Designing a minibinder for the S1 domain of translation initiation factor 2 subunit alpha

A tryptophan on a helix was the most distinctive residue of this site, which also offered a tyrosine, a phenylalanine, a second tryptophan and several charged loops. The target was the S1 motif domain of translation initiation factor 2 subunit alpha from Saccharolobus islandicus.

Target sequence: GEILIATVKQVFDYGSYVTLDEYGGLQAFLPWSEVSSKWVKNIRDVLKENRKVVVKVIRVDRRKGTVDVSLK

Starting minibinder, 88 residues: SVYEIPVRDINSGREYTVILHLREFEGESTLEVFILDSNGYAIAPWELDAKYVDVDELVREVRSGRIDIDEFKRRLDELKKEIEELNQ

Structure prediction before any mutation:
Amino acid sequence: GEILIATVKQVFDYGSYVTLDEYGGLQAFLPWSEVSSKWVKNIRDVLKENRKVVVKVIRVDRRKGTVDVSLK
Amino acid sequence: SVYEIPVRDINSGREYTVILHLREFEGESTLEVFILDSNGYAIAPWELDAKYVDVDELVREVRSGRIDIDEFKRRLDELKKEIEELNQ
Repeated sequence: GEILIATVKQVFDYGSYVTLDEYGGLQAFLPWSEVSSKWVKNIRDVLKENRKVVVKVIRVDRRKGTVDVSLK
Repeated sequence: SVYEIPVRDINSGREYTVILHLREFEGESTLEVFILDSNGYAIAPWELDAKYVDVDELVREVRSGRIDIDEFKRRLDELKKEIEELNQ
């Protein structure tokens, strides 16, 4: 549930990779389903590279070092 | 793992891209399936518990490059319902 500032780095059809500014640019993944509570036919309409967004951490996998975040 | 596979619908001849996105998180596996139309617009994803899905077989079927898109959607809908009942 931690709230963080992230920077959008790559936007794909299935989700986006962001970096967590407050954790030295640690990479996190933003799944398509977590971009908006409304249906969005293309997440590129909502997410732009290099924009800052406020995200919530929803999952951490310490074995793989992966972090998932949400805009919802 | 992300598979992005161009396909052609055998009935309409229209082109689509099927995206299969397999994610593993703390011992749980989820398969997200997207179908993109020729304009790049997504049909809402199917999210499936990958424990019940033969992902390799699904990838092989899609990699043929020619599929019945409407039947594929129906199969995904049916599979989602079956998995939800198994997880009750």

Every statement about binding rests on a predicted interface, with structures and outcomes alike computed rather than measured.

In the starting model, binder Val2, Ile19, His21 and Phe34 gathered around target Tyr14, while binder Phe34 and Pro45 lay against the helical tryptophan, Trp32. Binder Arg23 through Glu26 met a charged patch containing target Arg59, Asp61, Lys64 and Asp68. The binder loop carrying Tyr41 and Ala42 ran alongside target Lys41. Each design was made from the best design so far and compared with it, and all substitutions were in the binder.

The call for the first design, Arg23Tyr + Phe25Gln + Gly40His + Pro45Phe, was that predicted binding went down. Binder Arg23 had formed a salt bridge with target Asp68, and Phe25 had covered target Arg59, Val60, Asp61 and Asp68. Losing both the charge and that ring may have weakened this patch, although the added bulk at binder positions 40 and 45 could also have mattered. The variant could not be placed reliably, so its new contacts were unknown.

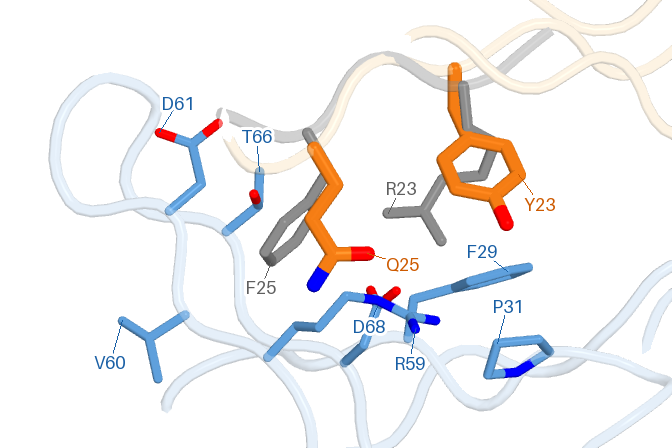
Phe25Gln and Arg23Tyr are overlaid on the earlier pose near target Phe29, Arg59 and Asp68, with old side chains gray, new ones orange and target residues blue. These views use one predicted model apiece and draw its polar contacts as dashes; the text follows the consensus of the predictions, so the two can differ.

For Val2Ser + Arg23Leu + Glu24Tyr + Ala42Gly, the computed verdict was a greatly impaired binder. Leucine and tyrosine could not reproduce the salt bridges from binder Arg23 and Glu24 to target Asp68 and Lys64. Serine offered target Tyr14 less nonpolar surface, and glycine may have loosened the loop bonded to target Lys41. No dependable structure emerged to test these ideas, and the starting design was kept.

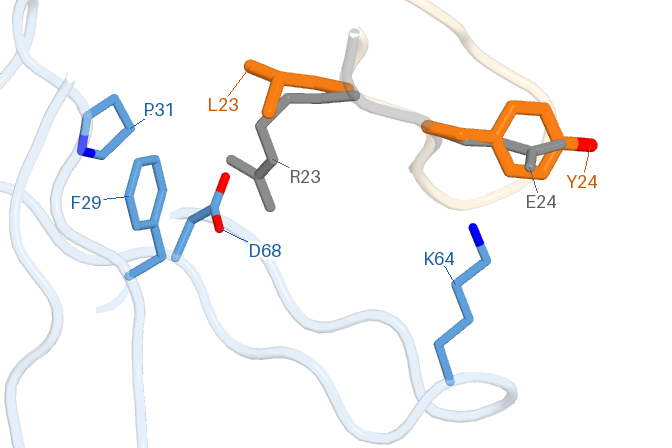
Arg23Leu and Glu24Tyr are overlaid on the earlier pose beside target Phe29, Lys64 and Asp68.

With His21Leu + Phe34Gln + Tyr41Asn + Pro45Met in place, the binder was predicted to bind far better. Leu21 kept the histidine's contacts with target Tyr14 and Phe29. Gln34 gave up target Tyr14 but stayed against Trp32 and added a hydrogen bond to the backbone of target Asp13. Met45 reached both target Trp32 and Trp39, where proline had met only the first. Asn41 retained target Lys41 but lost Asn42.

Elsewhere, binder Glu4 took over from Ile19 against target Tyr14, binder Glu32 gained a hydrogen bond to target Ser33, and the backbone of binder Ala42 gained one to target Trp39. A flexible nonpolar side chain spanning two tryptophans, supported by new hydrogen bonds, plausibly explained the gain, though no substitution could be credited alone. All four were carried forward in the best design so far.

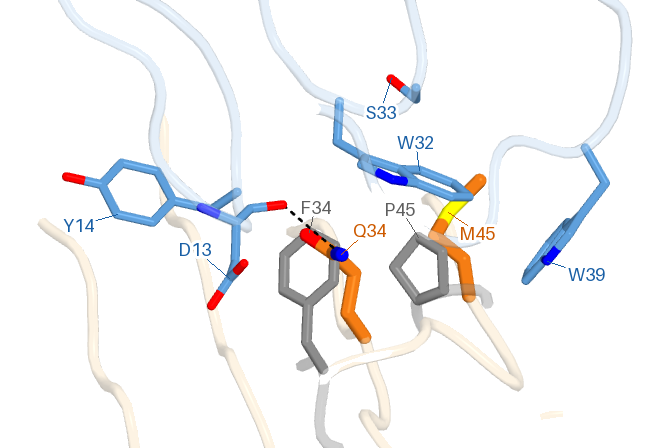
Phe34Gln and Pro45Met are shown with target Asp13, Tyr14, Trp32 and Trp39.

Carrying Arg23Ala + Glu26Lys, the binder was expected to attach much less firmly. Arg23 had rested on target Phe29 while pairing with Asp68, and alanine had neither the reach nor the charge for that role. Binder Glu26 had sat near the like-charged target Asp61, so lysine might have seemed a better match, but the two substitutions together left no credible binding pose.

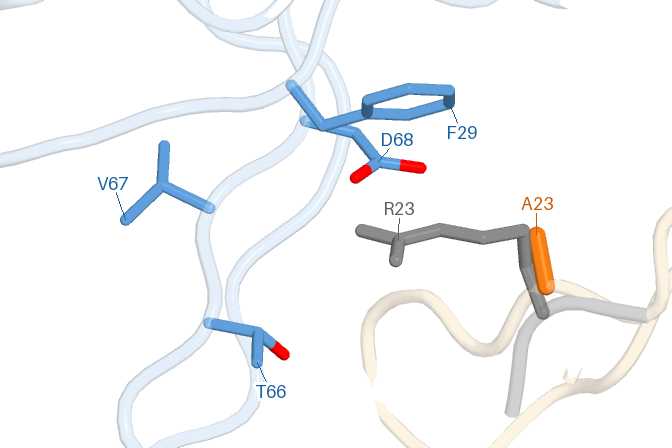
Arg23Ala is superimposed on the earlier pose near target Phe29, Thr66 and Asp68.

The call on Glu32Tyr + Leu36Arg + Asn41Glu + Ala42Ser was that predicted binding fell sharply. On paper, Arg36 and Glu41 complemented target Asp13 and Lys41, which their predecessors had touched. Any such benefit may have been outweighed by replacing binder Glu32, the hydrogen-bond partner of target Ser33, but the modelled complex was too uncertain to tell.

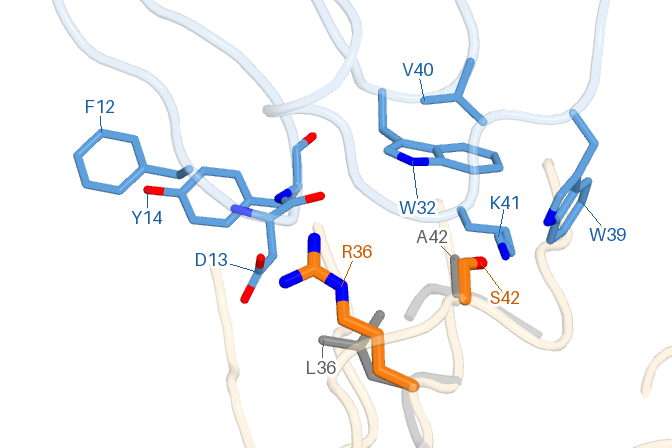
Ala42Ser and Leu36Arg are set on the earlier pose with target Asp13, Trp32, Trp39 and Lys41.

Arg23Tyr + Glu24Gln + Glu32Ala + Asn41Gln was judged a severely impaired binder in the prediction. It removed three charged side chains that had made polar contacts with target Asp68, Lys64 and Ser33, respectively. That seemed a likelier cause than lengthening the amide beside target Lys41, although the new contacts could not be established.

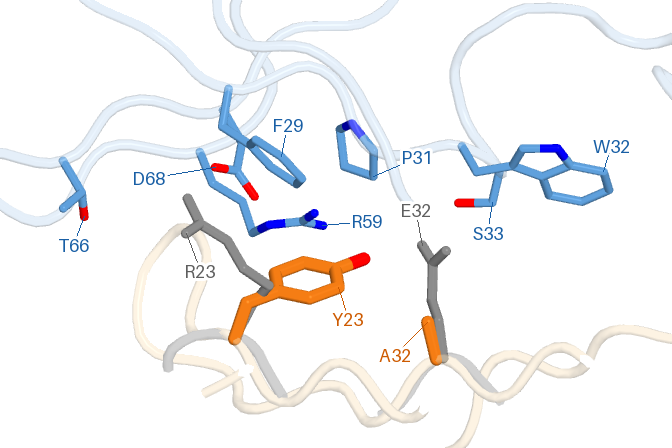
Arg23Tyr and Glu32Ala are overlaid on the earlier pose near target Phe29, Ser33 and Asp68.

With Glu4Leu + Glu26Asn, the modelled binder bound far worse. The two glutamates had been close to target Asp13 and Asp61, so neutralizing them might have relieved repulsion. Yet Glu4 had also leaned on target Tyr14, and Glu26 had touched Asp61 and bonded to it through the binder backbone. The old contacts did not explain so large a loss, and no trustworthy new ones were available.

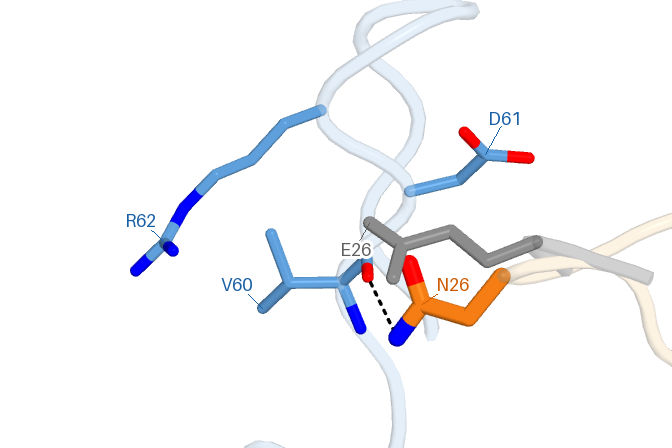
Glu26Asn is shown beside target Val60, Asp61 and Arg62.

A binder carrying Leu21Phe + Arg23Tyr + Phe25Tyr + Ala42Ile was predicted to hold much less firmly. Extra aromatic rings near target Tyr14 and Phe29 apparently did not make up for losing the salt bridge to Asp68. Isoleucine may also have crowded the place where binder Ala42 had fitted against target Trp32, Trp39 and Lys41. The variant's position on the target remained unresolved.

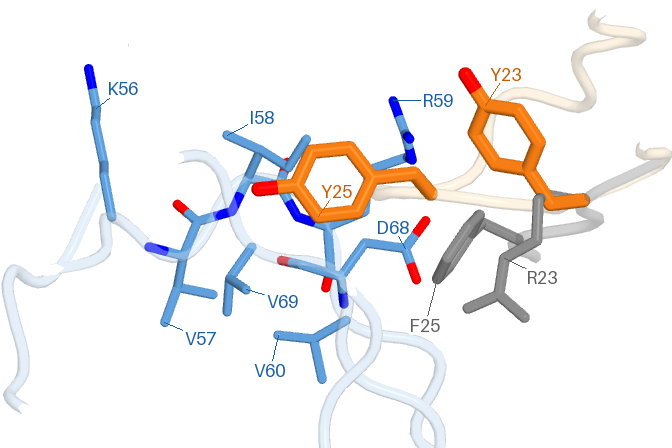
Phe25Tyr and Arg23Tyr are superimposed on the earlier pose with target Arg59, Val60 and Asp68.

For Val2Leu + Glu32Tyr + Gln34Lys + Ala42Val, the call was a steep drop in computed binding. The design replaced the side chains that had hydrogen-bonded to target Ser33 and the Asp13 backbone, enlarged one beside Tyr14, and put a branched residue by the two tryptophans. Lost bonds or crowding could have been responsible, and there was no reliable pose to distinguish them.

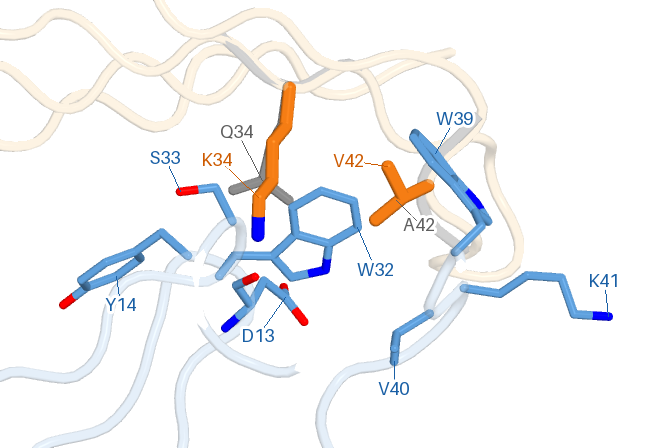
Ala42Val and Gln34Lys are set on the earlier pose near target Asp13, Trp32, Trp39 and Lys41.

The predicted verdict on Val2Ala + Glu32Leu was a much weaker binder. Alanine shortened a side chain that had touched target Tyr14, and leucine could not make the glutamate's hydrogen bond to target Ser33. No clear complex was obtained. The result fitted a need for a polar partner at Ser33, but the trimmed valine could have contributed too.

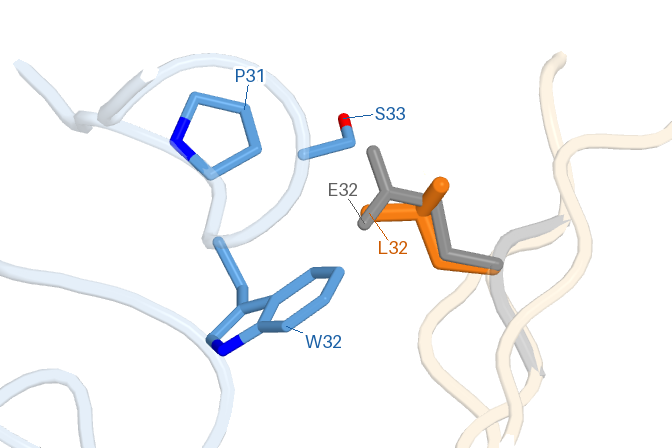
Glu32Leu is overlaid on the earlier pose beside target Pro31, Trp32 and Ser33.

With Asn41Asp + Ala42Val in place, the binder was computed to bind far worse. Aspartate offered a charge complementary to target Lys41, yet the design found no settled placement. Binder Ala42 had made backbone hydrogen bonds to target Trp39 and Lys41, and valine, which branches close to the backbone, may have obstructed that approach.

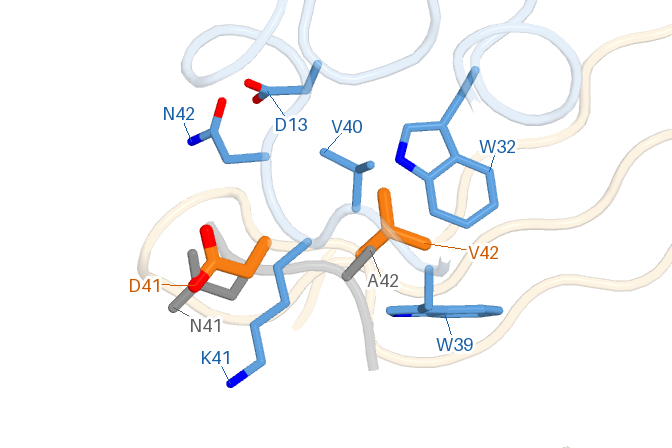
Ala42Val and Asn41Asp are shown with target Trp32, Trp39, Lys41 and Asn42.

Carrying Leu21Ile + Phe25Lys + Gln34Val + Ala42Tyr, the design was expected to attach far more weakly. In the old arrangement, lysine would have put a positive charge near target Arg59 in place of a broad ring. Valine could not supply the side-chain bond to target Asp13, and tyrosine was probably too large for binder position 42. These remained inferences, since the model gave no secure arrangement.

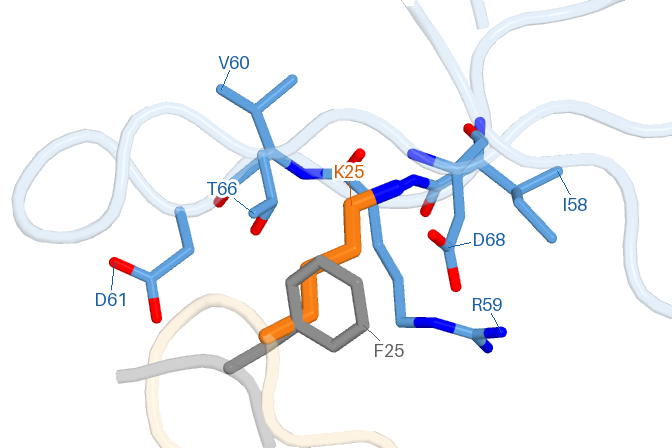
Phe25Lys is superimposed on the earlier pose among target Arg59, Val60, Asp61 and Asp68.

The call for Asn41Tyr + Ala42Ser was that predicted binding went up. Restoring the original tyrosine recovered contact with target Asn42 alongside Lys41. Ser42 no longer nestled against target Lys41, but it stayed on Trp32 and kept both backbone hydrogen bonds. Binder Met45 also reached target Ser33, while binder Glu26 lost its packing against Asp61.

The pair may have suited this target loop by combining a broad side chain with one small enough to let the backbones meet. Their contributions were not separated, and serine had earlier appeared in a losing combination. Both were carried forward in the best design so far.

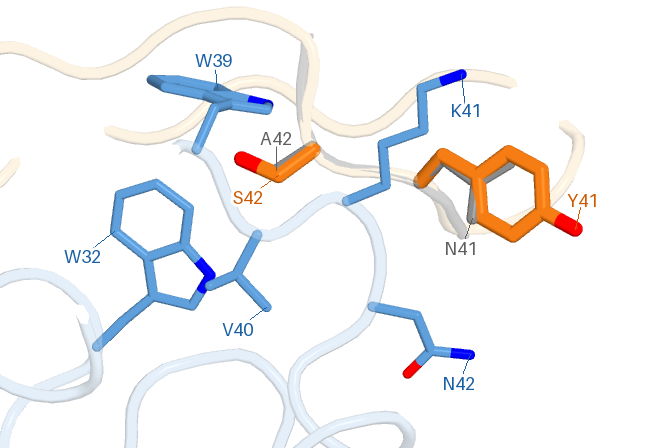
Ala42Ser and Asn41Tyr are shown with target Trp32, Trp39, Lys41 and Asn42.

For Gln34Leu + Ala44Ser, the modelled verdict was an impaired binder. Leu34 still lay against target Trp32 but lost the hydrogen bond to the Asp13 backbone. Binder position 44 only grazed target Trp39 before and after, which pointed to the missing bond as the likelier cause. New contacts from binder Ile19 and Leu21 to target Tyr14 did not compensate.

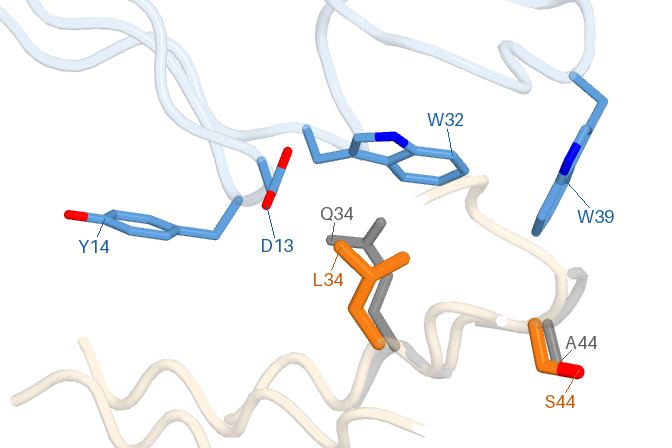
Gln34Leu and Ala44Ser are shown near target Asp13, Tyr14, Trp32 and Trp39.

With Glu32Tyr + Gln34Leu + Ala44Lys + Met45Gly, the design was predicted to bind far worse. Binder Glu32 had bonded to both the side chain and backbone of target Ser33, Gln34 had bonded to target Asp13, and Met45 had spanned target Trp32, Ser33 and Trp39. The substitutions probably dismantled much of the interface around the target helix, and no convincing pose remained.

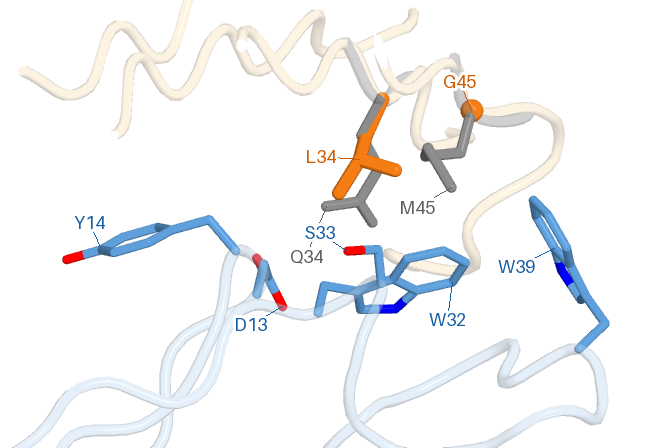
Met45Gly and Gln34Leu are set on the earlier pose with target Asp13, Trp32, Ser33 and Trp39.

Carrying Gln34Ala + Ser42Ala + Glu47Pro + Lys73Ile, the binder was expected to attach much less firmly. Ala34 removed the amide that had bonded to target Asp13, while Ala42 restored a previously tolerated residue. Proline removed a like charge near target Glu34 but may have disrupted the binder strand, since it lacks a backbone NH. Binder Lys73 had made no consistent target contact. The variant's own contacts were uncertain.

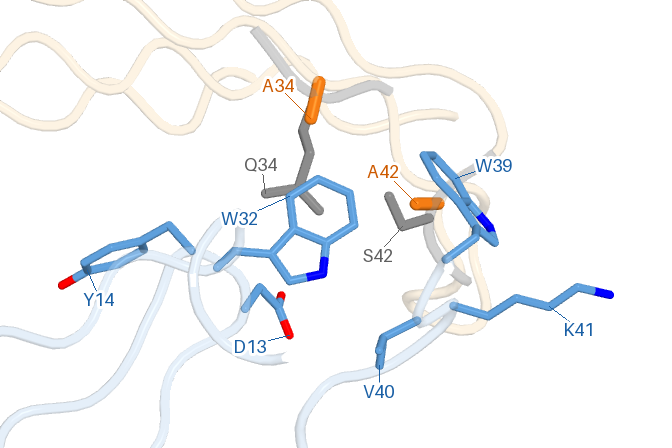
Ser42Ala and Gln34Ala are shown beside target Asp13, Trp32, Trp39 and Lys41.

The call on Gln34Leu + Ser42Ala + Met45Ala + Leu76Met was that computed binding went down. Leu34 touched target Tyr14 and Trp32 but made no bond to Asp13, and Ala45 kept both tryptophans while losing target Ser33. Ala42 preserved the loop's backbone bonds, and binder position 76 had no lasting target contact in either form. The missing hydrogen bond and smaller side chain at position 45 probably outweighed the added packing around target Tyr14.

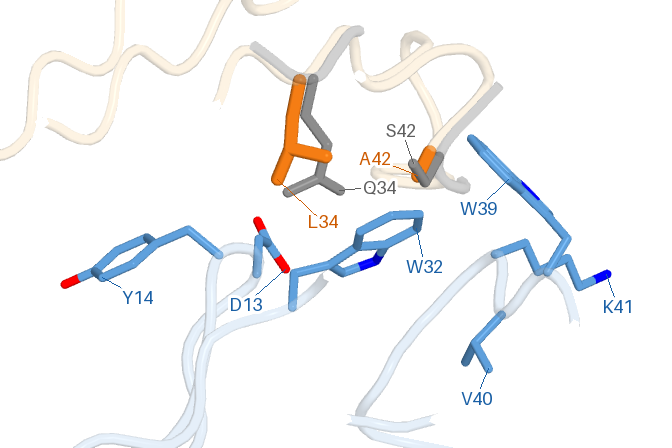
Ser42Ala and Gln34Leu are shown with target Asp13, Tyr14, Trp32 and Lys41.

The best design overall was the one produced by Asn41Tyr + Ala42Ser. It differed from the start by His21Leu + Phe34Gln + Ala42Ser + Pro45Met and was predicted to bind far better, with a confidently modelled interface.

Final sequence: SVYEIPVRDINSGREYTVILLLREFEGESTLEVQILDSNGYSIAMWELDAKYVDVDELVREVRSGRIDIDEFKRRLDELKKEIEELNQ

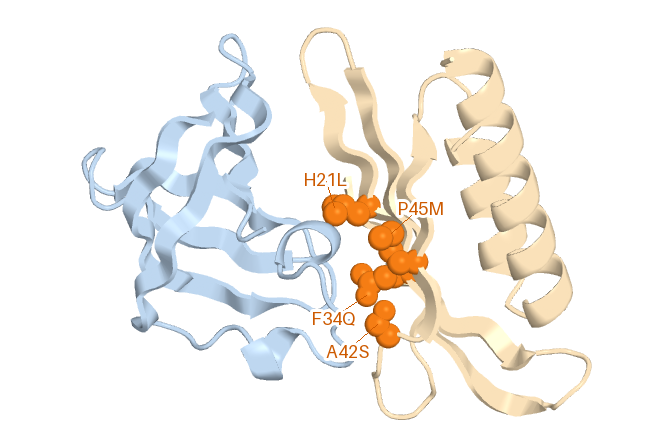
The whole final complex is shown with the target pale blue, the binder pale orange and side chains that differ from the start as orange spheres.

The predictions favored a binder that combined packing on target Trp32 and Trp39 with nearby hydrogen bonds. On the binder, that meant a long, flexible nonpolar residue such as methionine at 45, glutamine at 34 to reach the target Asp13 backbone, and glutamate at 32 facing target Ser33. The binder loop did best with tyrosine at 41 over target Lys41 and Asn42, next to a small residue at 42, serine in the best design. Across the rest of the site, the favored binder had leucine at 21 against target Phe29, arginine at 23 paired with target Asp68, and phenylalanine at 25 over target Arg59 through Asp61.

The predictions disfavored designs that replaced binder Arg23, Phe25, Glu32 or Gln34, shortened Met45, or put branched or bulky residues at position 42. Designs that seemed to match charges better at binder positions 4, 26, 36, 41 or 47 also lost ground. Because every design changed several residues, these preferences were supported as combinations, and the weight of each single position remained an inference.